# Fitting a helical minibinder to acylphosphatase

Acylphosphatase from Clostridium perfringens posed an awkward chemical problem. The site, a stretch of strands and adjoining loop, mixed acidic and basic side chains with a few leucines and tyrosines. Any partner had to cover these nonpolar patches while compensating the polar groups for the water it displaced.

Target sequence: MIRKEFLVSGRVQGVGFRFFCKYQASLLSLTGYAENLDDGQVLIEVQGDESSIRKFKTKILNGNGFSRVISIDEKDLTVDTREKRFSTY

Starting binder, an 86-residue helical miniprotein: GEEEMERLAEKLMEDLLETFREEAKEQKKKSSGEEWIKFMKRRLGRYARKLKYEMQEEGFSPEKIKEAMKRLFREMQEIIEEVAAQ

In silico complex, binder last:
Amino acid sequence: MIRKEFLVSGRVQGVGFRFFCKYQASLLSLTGYAENLDDGQVLIEVQGDESSIRKFKTKILNGNGFSRVISIDEKDLTVDTREKRFSTY
Amino acid sequence: GEEEMERLAEKLMEDLLETFREEAKEQKKKSSGEEWIKFMKRRLGRYARKLKYEMQEEGFSPEKIKEAMKRLFREMQEIIEEVAAQ
């Protein structure tokens, strides 16, 4: 189990992107959250199986047909074993 | 009722404090000094927003949320100082 921070830049607010992230996280049994930032980026913390997080990253890069991801900055975080769901903020 | 809501708020707080302490200790193995402090202060802000959002979702009043966030901030600062001294 690992935890990643993704800072997502592009056309990612107001296009259903956070809900898409929540949907993909649910399908992949990942926990965490996606939050709109004031500068137009979306901050994602996502946690679970490493292979599932790789699939999740690929899915959000490809997008939902309305989003356009330009870049993702990635950092390693410490796992939160008490987290039970993926939330949107 | 109100007593159940208070127990829920306490549980949310204690879970976040325990997780933050674990992260502080783990991250100290990877960095030190000012770098570690800057990282943990940034993390503190993320935990505070998480508490706020979770309490809003559970239907807590703005006054209760503000009180809880003040306590969280104070206790996490104490954790930073405590772990830094180790």
């Amino acid at each position: 189990m690992i935890r990643k921070e993704f800072l997502v830049s592009g056309r990612v607010q107001g296009v259903g992107f956070r809900f898409f992230c929540k949907y993909q996280a649910s399908l992949l049994s990942l926990t965490g959250y996606a939050e709109n930032l004031d500068d137009g980026q979306v901050l994602i913390e996502v946690q679970g199986d490493e292979s599932s997080i790789r699939k999740f990253k690929t899915k959000i890069l490809n997008g939902n047909g309305f989003s356009r991801v330009i870049s993702i900055d990635e950092k390693d975080l410490t796992v939160d074993t008490r987290e039970k769901r993926f939330s949107t903020y | 009722g109100e007593e159940e809501m208070e127990r829920l708020a306490e549980k949310l707080m204690e879970d976040l404090l325990e997780t933050f302490r674990e992260e502080a200790k783990e991250q100290k193995k990877k960095s030190s000094g000012e770098e570690w402090i800057k990282f943990m202060k940034r993390r503190l802000g993320r935990y505070a927003r998480k508490l706020k959002y979770e309490m809003q979702e559970e239907g807590f009043s703005p006054e209760k949320i503000k009180e809880a966030m003040k306590r969280l901030f104070r206790e996490m600062q104490e954790i930073i100082e405590e772990v830094a001294a180790q």

All structures and binding outcomes described here came from computation, and none was measured. Each round mutated the best design so far and was judged against it.

## Round 1

The binder was changed from E to Y at position 23 (helix 1) and F to Y at position 39 (helix 2). E23 had rested against target T78, while F39 had grazed target L77.

The modelled interface deteriorated sharply, leaving no reliable placement, and the pair was discarded. Crowding near the target loop was a possible cause, though neither mutation could be singled out.

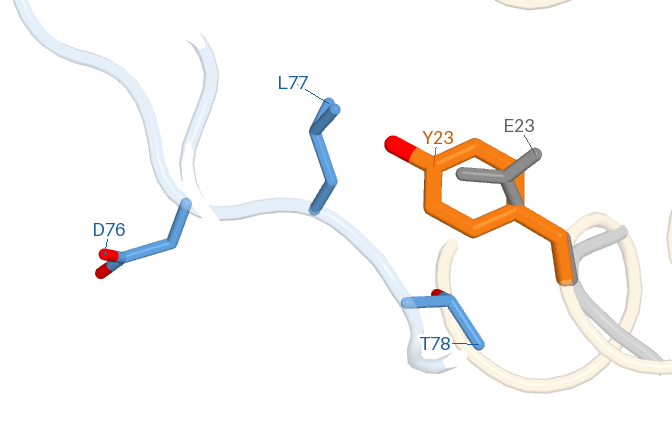
E to Y at position 23, overlaid on the earlier pose near target D76, L77 and T78, with the old side chain gray, the new one orange and target residues blue. These views use one predicted model apiece and draw its polar contacts as dashes; a bond that most other predictions lack is treated as absent in the text.

## Round 2

Helix 1 received E to R at position 22 and E to D at position 26. E22 had formed a salt bridge with target R82, and E26 had packed against and hydrogen-bonded to target T78.

The pair was predicted to be beneficial and was kept. Binder R22 lay against target T78 and hydrogen-bonded to the V79 backbone, while binder D26 retained the bond to T78. Binder E23 also gained a bond to the T78 backbone. A closer hold on the loop's main chain may have outweighed the lost salt bridge.

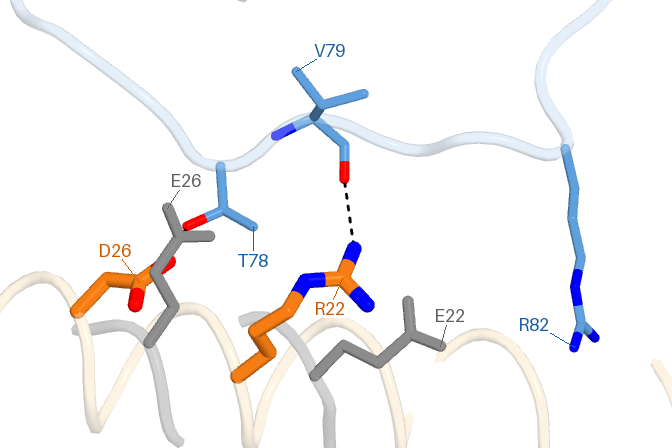
E to R at position 22 and E to D at position 26, with target T78, V79 and R82.

## Round 3

Next came T to Y at position 19 and E to Q at position 23, both in helix 1. T19 had only brushed target V79 and D80, while E23 had touched target T78 and bonded to its backbone.

The modelled interface improved, and both were carried forward. Y19 lay across target T78, V79 and D80 and hydrogen-bonded to the T78 backbone. Q23 preserved its predecessor's contacts and added target L77. Tyrosine probably suited this loop by offering both a broad ring and a hydroxyl.

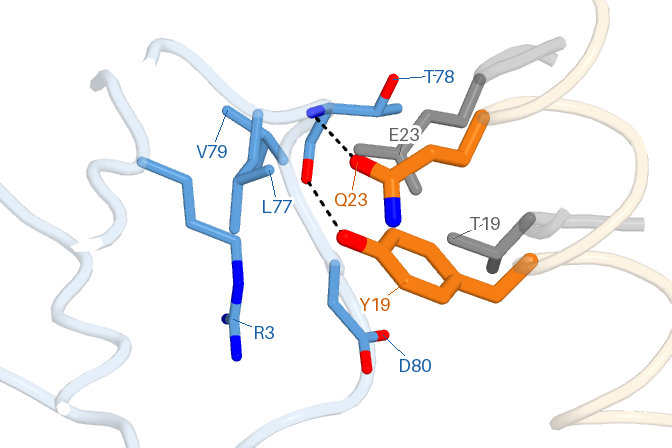
T to Y at position 19 and E to Q at position 23, beside target L77 through D80.

## Round 4

Helix 2 took R to F at position 43 and E to D at position 57. The old residues had made salt bridges with target E5 and R85, respectively.

Predicted to be deleterious, the pair was set aside. Binder F43 met target L77, D57 kept the bridge to target R85, and binder R46 gained one to target E45. These contacts did not explain the decline.

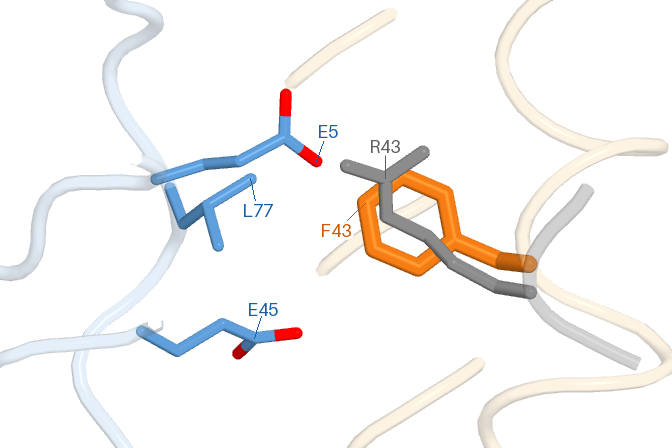
R to F at position 43, with target E5, E45 and L77.

## Round 5

The mutations were D to Y at position 26 and R to E at position 42. D26 had hydrogen-bonded to target T78, and R42, in helix 2, had sat near the similarly charged target K75.

The combination was predicted to be strongly deleterious and was dropped, with no dependable pose. Replacing a small hydrogen-bonding group with a bulky ring may have cost more than any relief of repulsion.

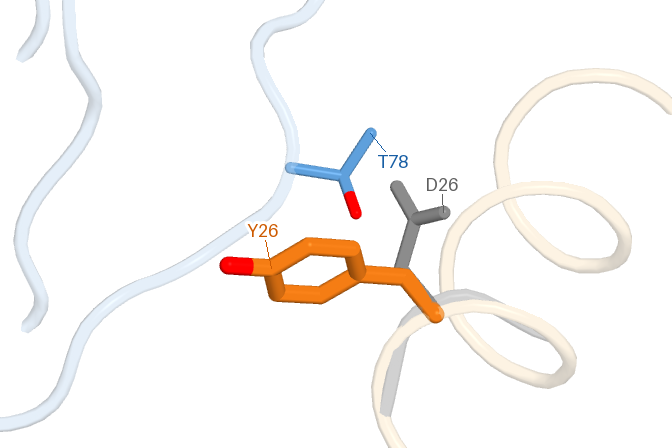
D to Y at position 26, overlaid on the earlier pose beside target T78.

## Round 6

This round paired Y to L at position 19 with Q to F at position 23. Together, the old residues had covered target L77 through D80, each bonding to the T78 backbone.

The modelled interface deteriorated so badly that the binder's position became uncertain, and neither mutation was kept. Neither new side chain could form hydrogen bonds, which suggested that nonpolar bulk alone did not satisfy this loop.

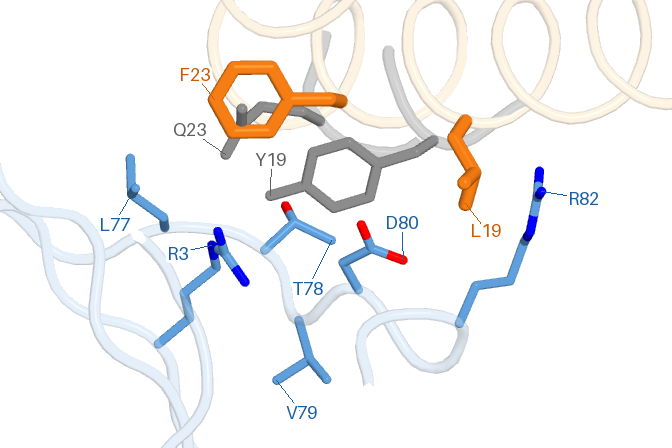
Y to L at position 19 and Q to F at position 23, near target L77 through D80.

## Round 7

Helix 1 received E to D at position 18, Y to I at position 19 and R to H at position 22. E18 had bridged to target R82, while Y19 and R22 had bonded to the target backbone at T78 and V79.

The trio was rejected as strongly deleterious in the prediction, and no trustworthy pose emerged. All three replacements were shorter and perhaps could not reach their partners.

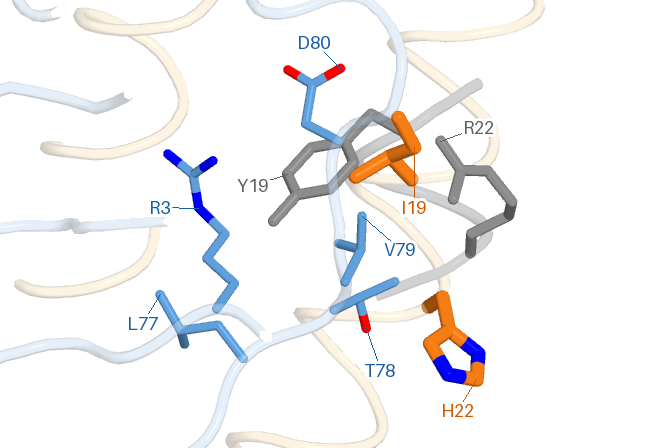
Y to I at position 19 and R to H at position 22, with target T78, V79 and D80.

## Round 8

R to F at position 43 returned, alongside Y to K at position 47 (helix 2) and K to A at position 70 (helix 3). Only R43 had made a steady contact, its salt bridge with target E5.

The modelled interface improved, and all three were adopted. F43 packed against target L77, K47 bridged to target E45 despite the nearby positive R3, and A70 made no lasting contact. Binder R46 also bridged to E45. Matching a ring to leucine and positive charges to glutamate plausibly helped, although no mutation was isolated.

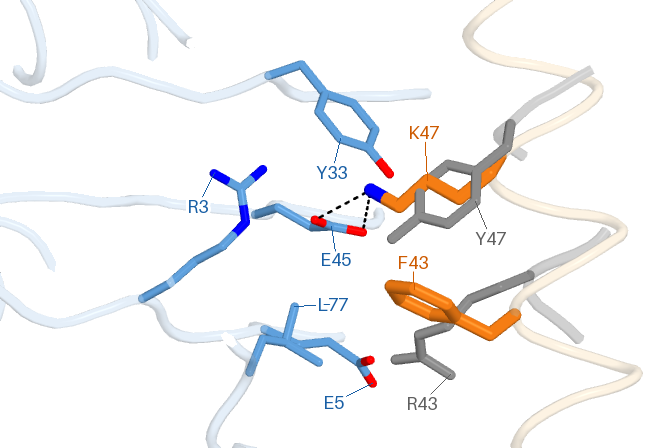
R to F at position 43 and Y to K at position 47, with target R3, E5, E45 and L77.

## Round 9

R to A at position 7 (helix 1) accompanied Y to H at position 53 (helix 2). R7 had lacked a steady partner, while Y53 had hydrogen-bonded to target E35 and packed against E35 and Y89.

The modelled interface deteriorated severely, giving no credible placement, and both were discarded. The earlier contacts could not show whether one mutation or the combination was responsible.

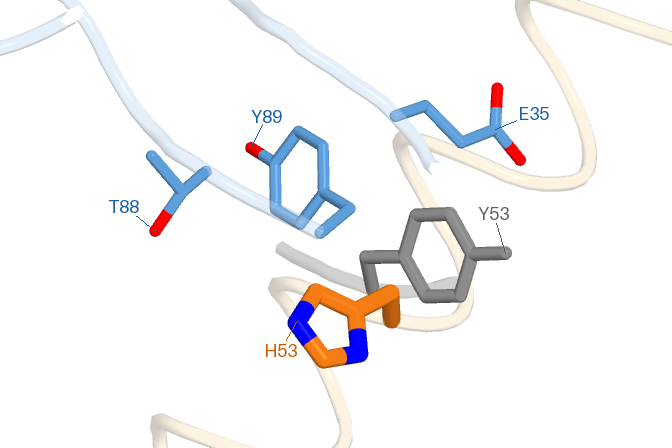
Y to H at position 53, overlaid on the earlier pose near target E35 and Y89.

## Round 10

Y to H at position 53 was now paired with L to T at position 16 in helix 1. Y53 had engaged target E35 and Y89, and L16 had made no consistent contact.

The predicted effect was neutral, so the best design so far stood. H53 bonded to target E35 and packed against Y89, while T16 skimmed target R82. Histidine apparently could do much of tyrosine's job, which pointed to position 7, or the particular pairing, in round 9.

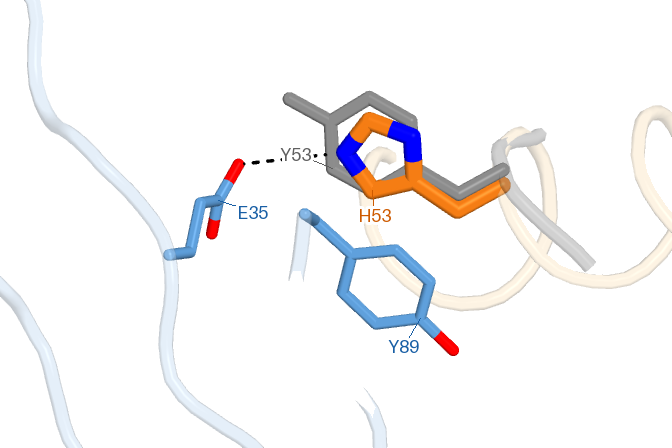
Y to H at position 53, with target E35 and Y89.

## Round 11

Helix 1 took K to W at position 11 and Y to N at position 19. K11 had sat near the positive target R82, and Y19 had covered target T78 through D80 with its backbone hydrogen bond in place.

The pair was predicted to be highly deleterious, lacked a reliable pose and was dropped. Asparagine probably could not match the ring's reach, though tryptophan may also have interfered.

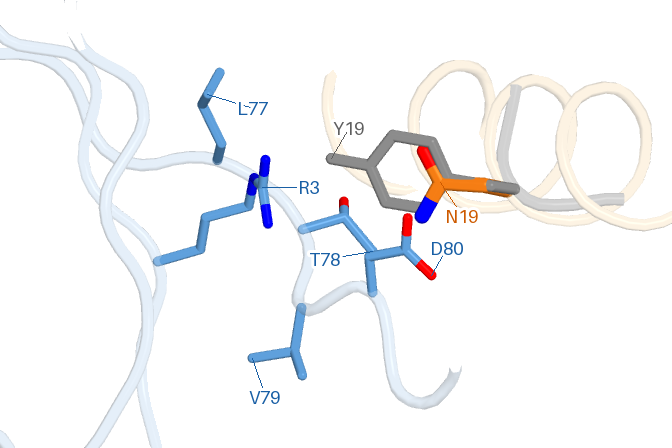
Y to N at position 19, overlaid on the earlier pose by target T78, V79 and D80.

## Round 12

Y to H at position 53 came with E to K at position 78 in helix 3. Y53 had contacted target E35 and Y89, whereas binder E78 had no regular partner on the target.

The modelled interface was about as good as before, and neither was retained. H53 packed against target Y89 without bonding to E35, and K78 made no steady contact. Ring packing may therefore have mattered more than that bond.

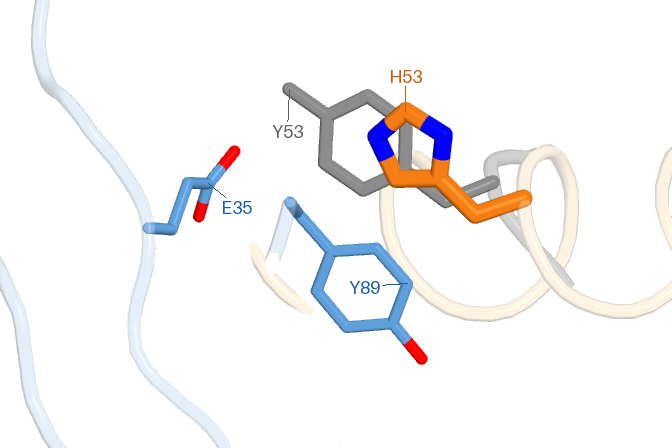
Y to H at position 53, beside target E35 and Y89.

## Round 13

Helix 2 received A to V at position 48 and E to D at position 57. A48 had made no stable target contact, and E57 had bridged to target R85.

These mutations were predicted to be beneficial and were kept. D57 lost the bridge and only grazed target Y89, while V48 gained no partner. Elsewhere, among other small shifts, binder F39 met target K75. Valine might have improved the binder's internal packing, but the contacts offered no clear explanation.

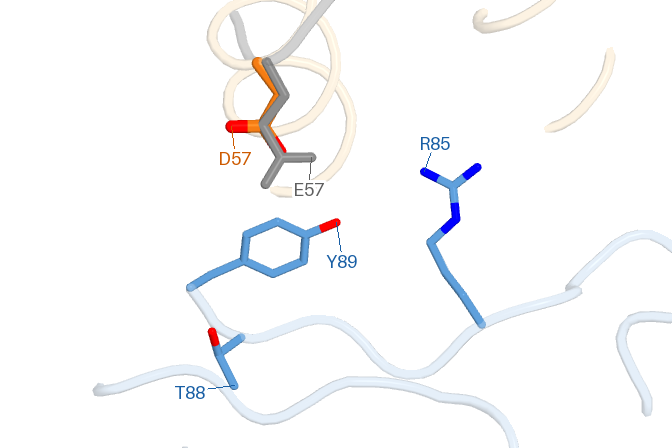
E to D at position 57, with target R85, T88 and Y89.

## Round 14

This round combined Y to I at position 19, Q to E at position 23 and Y to H at position 53. Y19 and Q23 had gripped the loop around target T78, and Y53 had met target E35 and Y89.

The modelled interface deteriorated greatly, with no convincing pose, and the set was abandoned. Because E23 and H53 had been tolerated before, losing Y19 was the likeliest cause.

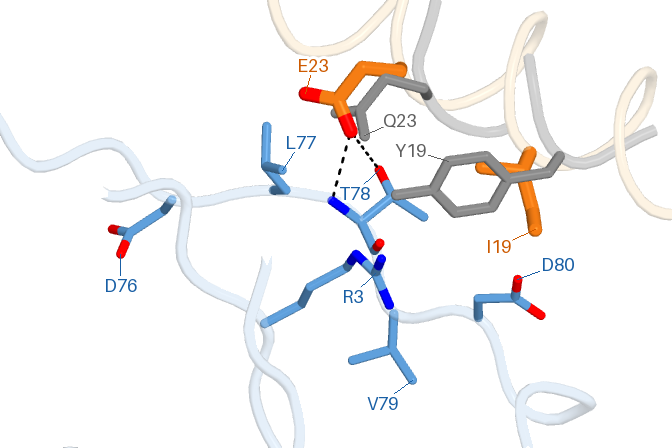
Y to I at position 19 and Q to E at position 23, near target D76 through D80.

## Round 15

Helix 2 took Y to S at position 53 and D to T at position 57. Y53 had lain against target E35 and Y89, with D57 just reaching Y89.

Predicted to be strongly deleterious, the variant could not be placed reliably and was rejected. Serine, unlike histidine, offered no ring to set against target Y89, which may explain the difference.

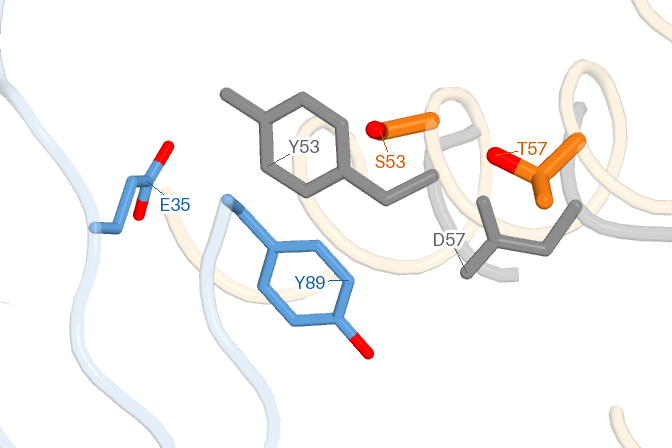
Y to S at position 53 and D to T at position 57, overlaid on the earlier pose near target E35 and Y89.

## Round 16

The mutations were D to G at position 15, E to A at position 18 and R to E at position 46. Both helix 1 acids had bridged to target R82. R46, in helix 2, had bridged to target E5 and E45 and touched target L43.

The modelled interface deteriorated drastically, leaving no dependable pose, and none was kept. Lost salt bridges, a helix loosened by glycine and an acid facing two acids could all have contributed.

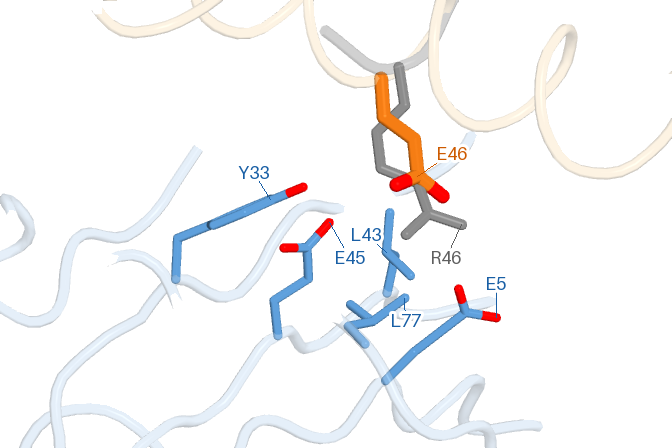
R to E at position 46, overlaid on the earlier pose by target E5, L43 and E45.

## Round 17

R to N at position 46 was joined by E to K at position 78. R46 had paired with target E5 and E45 and rested on target L43, while binder E78 had made no steady contact.

The pair was predicted to be beneficial and was adopted. N46 hydrogen-bonded to target E5 and still touched L43, and binder K78 gained no partner. With binder R42 and K47 bridging to the two target glutamates, a compact neutral residue may have sufficed, although an indirect effect of K78 remained possible.

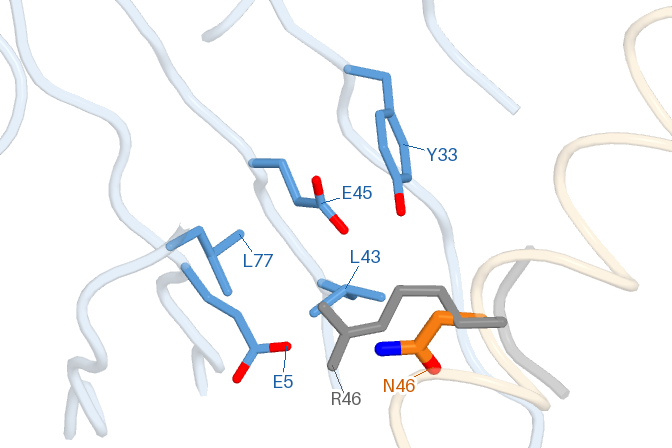
R to N at position 46, with target E5, L43 and E45.

## The final design

Round 17 gave the best design overall, with a modelled interface far better than the starting one.

Final sequence: GEEEMERLAEKLMEDLLEYFRRQAKDQKKKSSGEEWIKFMKRFLGNKVRKLKYEMQDEGFSPEKIKEAMARLFREMQKIIEEVAAQ

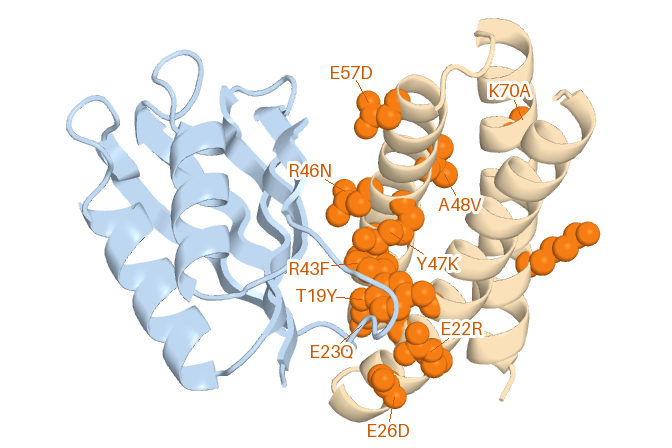
The final complex, with the target pale blue, the binder pale orange and side chains that differ from the start as orange spheres.

## What this target wanted from a binder

On binder helix 1, the predictions favored side chains that both packed against the target loop and hydrogen-bonded to its backbone: tyrosine at 19, arginine at 22 and glutamine at 23. A small acid at 26 bonded to target T78, and acids at 15 and 18 paired with target R82.

On helix 2, they favored phenylalanines at 39 and 43 against target L77, and a ring at 53, tyrosine or sometimes histidine, against target Y89. Basic residues at 42, 47 and 49 matched target E5, E45 and E35, with a neutral hydrogen-bond donor at 46.

The predictions argued against replacing binder Y19, putting aromatic rings at 23 or 26, shrinking 53 to serine, removing the acids at 15 and 18, or placing acids at 42 or 46. Because mutations always came in groups, each of these preferences remained an inference.